# Minibinder substitutions against a HIT domain-containing protein

Target, a HIT domain-containing protein: MTCIFCQIAADQLPSAMVYRDPYCMAFMDVHPLGQGHLLLIPLAHVEKLEQLPTVVRQHLYQVFDTLLAAQRRAGFGVEGTHLIVNDGKATNQHIPHAHLHLVPRQRGDGLGFGMRMFMHFTGIFGRRTPLETLRRQALVIAAELDPQALENLAHRTSQLRAESA

Starting minibinder: SDIMDNPPATLAIAARTFLQYVKAFREAAKNGEKTGFPPEDLRYYERQMKEFAERVKEKHPDVFNGYPDVRELLALLTQ

Structure prediction before any mutation:
């Protein structure tokens, strides 16, 4: 058990969780590139997204859309969001467990964001944000998850499980 | 994984880029402009960039001596 994301998914490591279903989980990045930075991971341990069944990948993108809307209603990324998948060694994928980034931008943050991105590319991560701060942000974002979208996602996960059985 | 394993030209480019950012942040702070950094995050990154320049001096003395931006970065961050 050396994968940090698998340990988070198994509740063996703490996280600031925003969303969870039978296929995936979303939580706050502890080295955020922007305020409200989320990670979305499949629960299955795969290195690349292409290793997931197509229907699970499609589900991730629907969850991704729901998270983006909630993030913005919570005030993160109103001016824009980077949607990033680091898929493979050439992209500096440091954790070999597929994950999707939702990185919010703020007006006037270009200088700081540019340096964070450049330093991150070189392997120098930002200061770790305290878990309590991340949990407060996670609660604010989770409160903005659209109830209709959540109901639709729950219906789809039930259909996915019936089709996989 | 270790930045010091990169080619000399890559280390020199990183130093130049770090130097440009440090100068830009300090100028913005002097003018009361938004930097996108809390002050303690800026201090943290300056420590990391200083350590980078010190490691270049120690592990790649030809890069340190051959590229003024590396020397200027270290000088700027040493006070």
């Amino acid at each position: 058990m050396t994968c940090i994301f698998c340990q988070i998914a198994a509740d063996q490591l703490p996280s600031a969780m925003v969303y969870r279903d039978p296929y995936c989980m979303a939580f706050m990045d502890v080295h955020p590139l922007g305020q409200g930075h989320l990670l979305l991971i499949p629960l299955a341990h795969v290195e690349k997204l292409e290793q997931l069944p197509t229907v699970v990948r499609q589900h991730l993108y629907q969850v991704f859309d729901t998270l983006l809307a909630a993030q913005r209603r919570a005030g993160f990324g109103v001016e824009g969001t980077h949607l990033i998948v680091n898929d493979g060694k050439a992209t500096n994928q440091h954790i070999p467990h597929a994950h999707l980034h939702l990185v919010p931008r703020q007006r006037g943050d270009g200088l700081g964001f540019g340096m964070r991105m450049f330093m991150h590319f070189t392997g120098i991560f930002g200061r770790r944000t305290p878990l309590e701060t991340l949990r407060r942000q996670a609660l604010v974002i989770a409160a903005e998850l659209d109830p209709q979208a959540l109901e639709n996602l729950a219906h789809r996960t039930s259909q996915l499980r019936a089709e996989s059985a | 994984s270790d930045i010091m394993d990169n080619p000399p030209a890559t280390l020199a480019i990183a130093a130049r880029t770090f130097l440009q950012y440090v100068k830009a942040f300090r100028e913005a702070a002097k003018n009361g402009e938004k930097t996108g950094f809390p002050p303690e995050d800026l201090r943290y990154y300056e420590r990391q960039m200083k350590e980078f320049a010190e490691r270049v001096k120690e592990k790649h003395p030809d890069v340190f001596n051959g590229y003024p931006d590396v020397r200027e970065l270290l000088a700027l961050l040493t006070q």

Every structure and effect reported here came from prediction rather than measurement.

## The connecting loop and the helices on either side

The first step, P38A in the loop between binder helices 1 and 2, was computed to be neutral. Proline had only grazed target R116, and alanine made no lasting contact. The starting design remained the parent, the best design so far, which changed only when a variant scored above it.

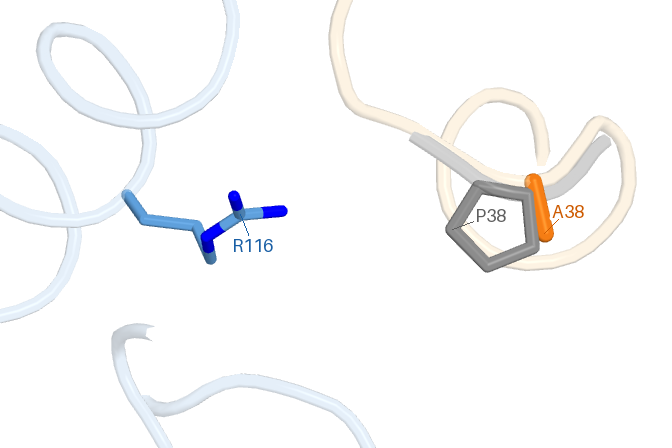
P38A beside target R116, with the old side chain in gray, the new one in orange and target residues in blue. Each close-up shows one of several predicted models, with close polar atoms joined by dashes; the text follows the consensus of the predictions, so the two can differ.

A24M+Q48L was disfavored by the calculation and was dropped. In the parent, A24 on helix 1 rested against target L111, and Q48 on helix 2 against target I124. The variant could not be placed reliably on the target, and neither substitution could be blamed alone.

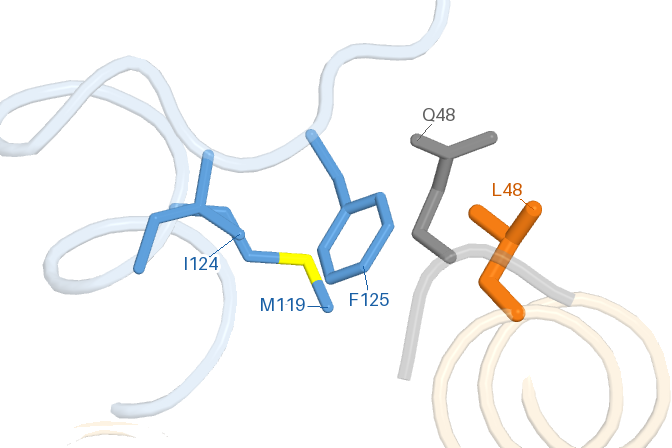
Q48L with target M119, I124 and F125.

I3T+T17Q scored level with the parent. In the N-terminal loop, the smaller threonine kept only a faint contact with target T122. On helix 1, Q17 lay against target F118 as T17 had, and binder Y21 now reached F118 too. A small loss and a small gain may have cancelled.

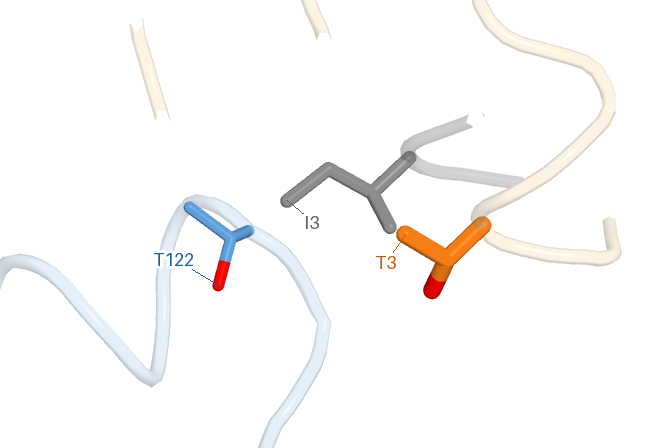
I3T next to target T122.

The predicted effect of K34N was negligible. This loop lysine had no stable partner on the target, and asparagine merely brushed target G108, which suggested a position at the margin of the interface.

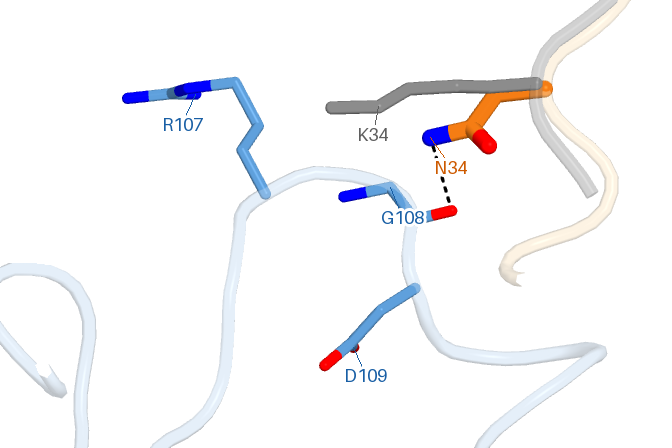
K34N with target R107, G108 and D109.

D41E, on helix 2, left predicted binding about the same. Aspartate had formed a salt bridge with target R127, whereas the longer glutamate paired with target R116. The negative charge still met an arginine, which may explain the tolerance.

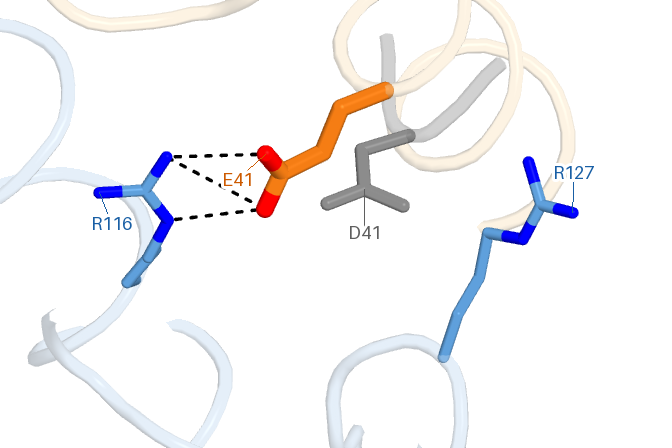
D41E with target R116 and R127.

D41G was computed to be unfavorable, so D41 stayed. Glycine removed the carboxylate that had paired with target R127, and no dependable binding geometry emerged. The lost charge was a plausible cause, although glycine also tends to destabilize helices.

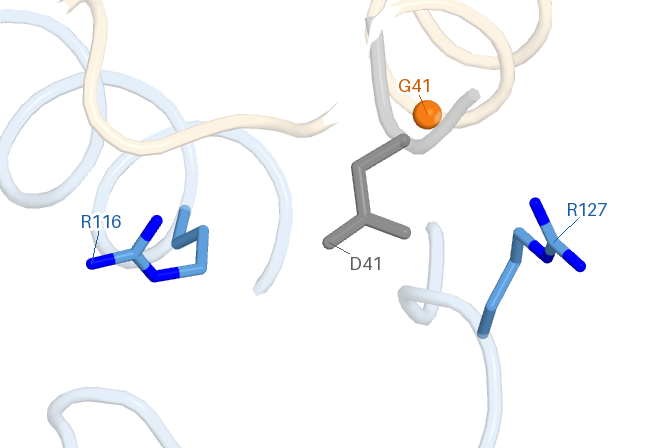
D41G with target R116 and R127.

A14I, on helix 1, scored far above the parent and was carried forward. Alanine had touched only target F118, while isoleucine kept that contact and extended to target T122. These residues lie about a turn apart on a target helix, and the larger, branched hydrocarbon probably filled space along that face that a methyl group had left open.

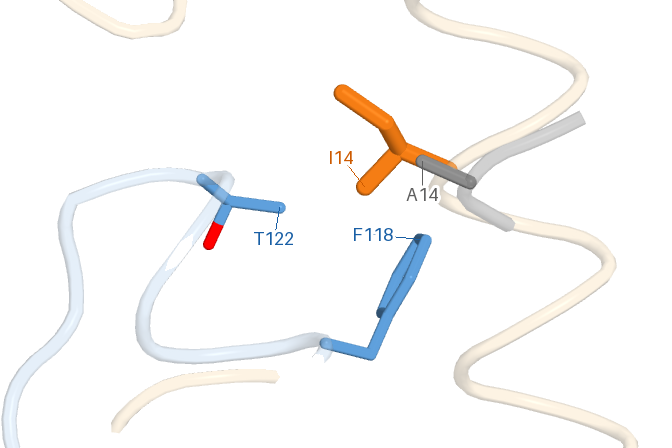
A14I alongside target F118 and T122.

T35N+F37M, in the connecting loop, was predicted to boost binding, and both substitutions joined the parent. N35 kept the hydrogen bond between its backbone and that of target G112, which requires no particular side chain. M37 covered target G112, M115 and R116, as phenylalanine had. Flexible methionine may have fitted more comfortably, but the unchanged contacts did not explain the gain, and neither substitution was tested alone.

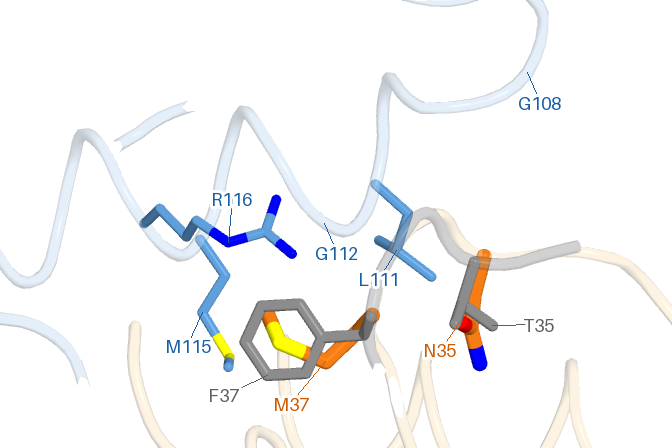
T35N+F37M with target G108, L111, G112, M115 and R116.

## Around the target loop from I124 to R127

The predicted effect of Y44L, on helix 2, was negative, and tyrosine was retained. Leucine still lay against target G126 and R127, but its side chain could not form tyrosine's hydrogen bond to the backbone of target F125. Binder E40 also lost its salt bridge with R127. A purely nonpolar side chain may have been a poor match for this charged, backbone-rich surface.

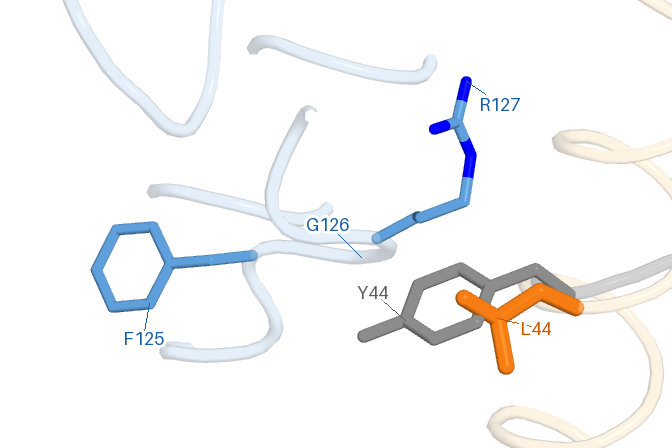
Y44L with target F125, G126 and R127.

I3M+D41S scored below the parent and was set aside. I3 had touched target I124 in this parent, and methionine reached target T122 as well, while binder I14 lost its own contact with T122. Serine gave up the salt bridge to target R127 and hardly reached that residue. The result agreed with D41G in suggesting a need for an acid at position 41, though the rearrangement around T122 could also have contributed.

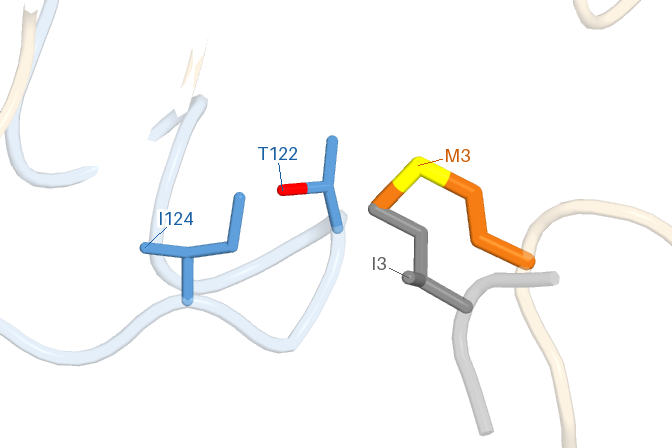
I3M near target T122 and I124.

Y44E was neither favored nor disfavored by the calculation. Like leucine, glutamate stayed against target G126 and R127 without the hydrogen bond to target F125. This time, however, binder Y45 bonded to the F125 backbone and gained both packing and a hydrogen bond with target H120, while the E40 salt bridge survived. Such compensation may be why glutamate was tolerated where leucine was not.

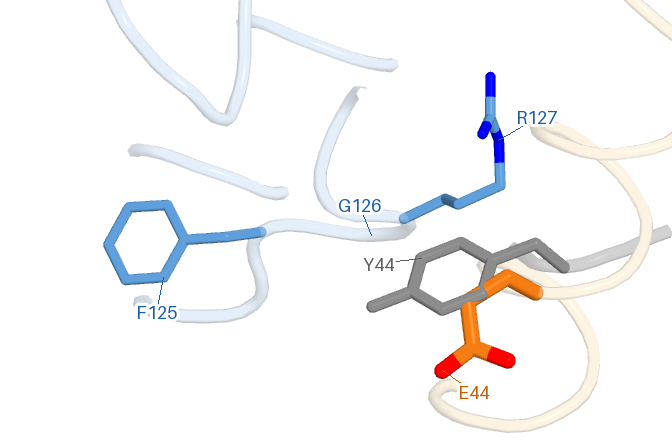
Y44E with target F125, G126 and R127.

## Helix 1 and the target helix

T17V made no appreciable difference to predicted binding. Valine has nearly the shape of threonine, with a methyl in place of the hydroxyl, and it met target F118 just as threonine had. The hydroxyl therefore seemed dispensable.

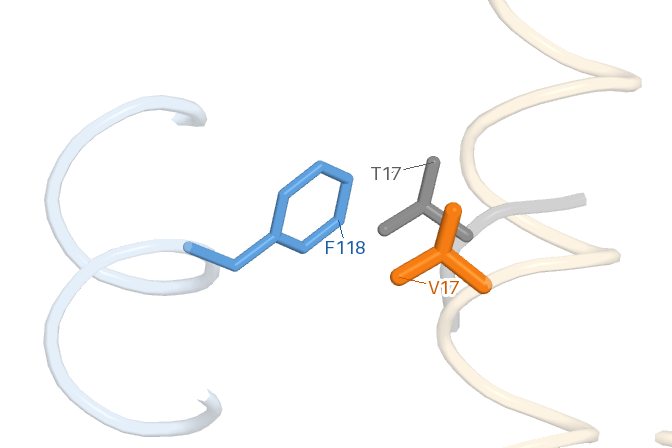
T17V beside target F118.

Y21V was predicted to diminish binding sharply and was discarded. Tyrosine had spanned target L111, G114 and M115 and formed a hydrogen bond to the G114 backbone. Valine reached only M115. Because glycine has no side chain, G114 presumably left room for a ring to lie close to the target helix, a space that the short valine could neither fill nor hydrogen-bond across.

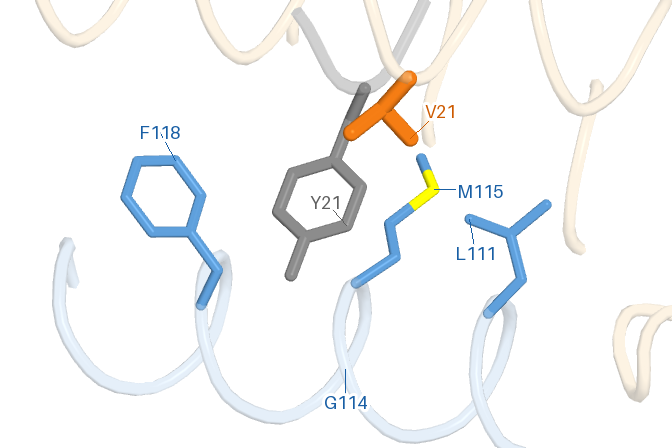
Y21V with target L111, G114, M115 and F118.

In the next step, T17M scored about even with the parent. The longer side chain again found only target F118. Threonine, valine, methionine and, in a paired substitution, glutamine had all made this contact with similar results, so position 17 appeared permissive.

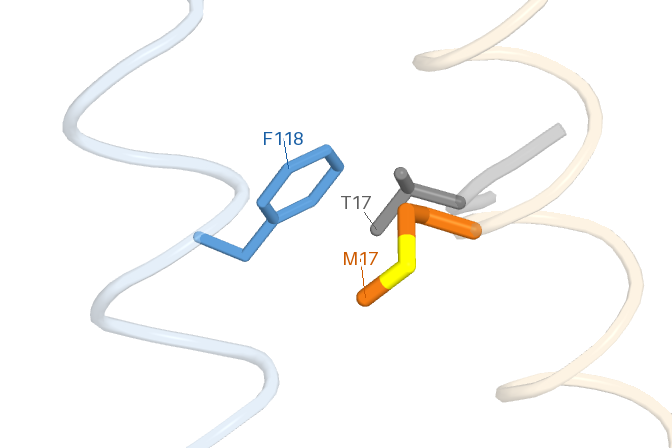
T17M beside target F118.

## The surfaces at target M119 and R127

I14Y+Y45H was computed to be neutral overall and was not adopted. On helix 1, Y14 preserved the contacts with target F118 and T122, in keeping with a preference for enough bulk to reach both. On helix 2, the smaller H45 held on to target M115 and M119 but lost target R116 and G126, including the hydrogen bond to the G126 backbone. Binder Y44 also lost its bond to target F125. Either both substitutions were tolerated or one offset the other.

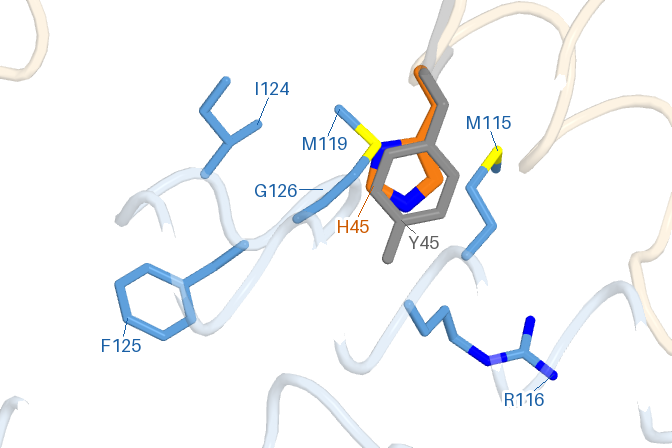
Y45H with target M115, R116, M119, I124, F125 and G126.

E40Q, on helix 2, had essentially no predicted effect. Glutamine remained against target R127 but, being uncharged, could not keep the salt bridge. Charge seemed to matter less here than at neighboring D41.

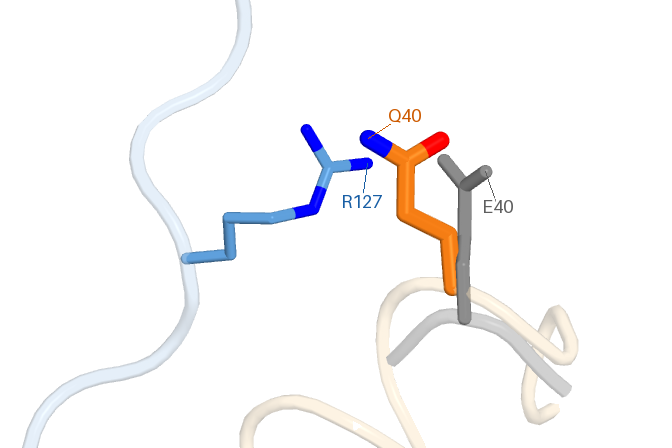
E40Q next to target R127.

F18M, on helix 1, was favored by the calculation and was kept. Phenylalanine had contacted target F118, M119 and I124, whereas methionine contacted only F118 and M119. The contacts alone did not account for the improvement, though a flexible chain may have settled into this hydrophobic patch more easily than a rigid ring.

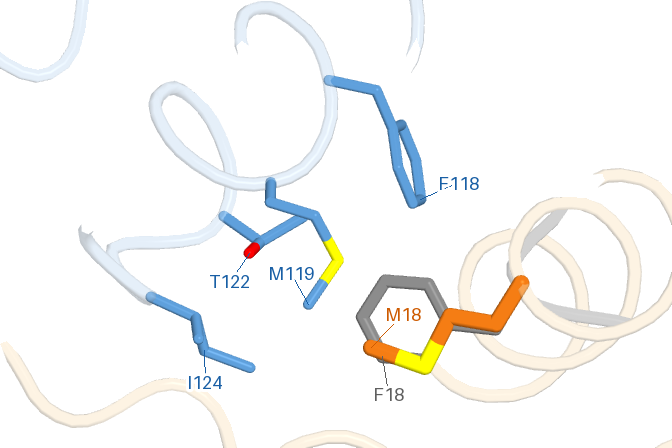
F18M with target F118, M119, T122 and I124.

## The interface as a whole

The best design carried A14I+F18M+T35N+F37M. It scored far above the starting design, and its interface was predicted with confidence.

Final minibinder: SDIMDNPPATLAIIARTMLQYVKAFREAAKNGEKNGMPPEDLRYYERQMKEFAERVKEKHPDVFNGYPDVRELLALLTQ

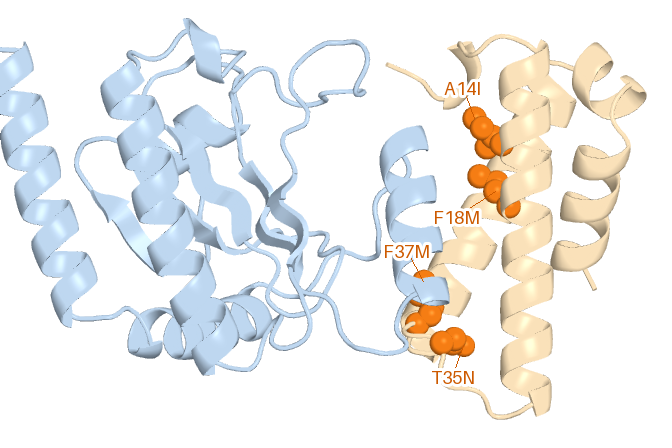
The final complex, with the target in pale blue, the binder in pale orange and side chains that differ from the start as orange spheres.

The predictions favored a binder that covered the hydrophobic face of the target helix from L111 to T122. On binder helix 1, that meant a side chain at position 14 large enough to reach target F118 and T122, methionine over phenylalanine at 18, and tyrosine at 21 for broad packing and hydrogen bonding to the target backbone. In the connecting loop, N35 and M37 were favored as a pair, supplying a backbone hydrogen bond and flexible nonpolar packing around target G112.

Near target R116 and R127, the calculations preferred polar partners: an acid at binder position 41, and tyrosine or glutamate at 44. Binder positions 17, 34, 38 and 40 accepted the replacements tried without gain. The changes to avoid, by these predictions, were shrinking Y21 to valine above all, then removing the charge at 41, placing leucine at 44, and combining A24M with Q48L.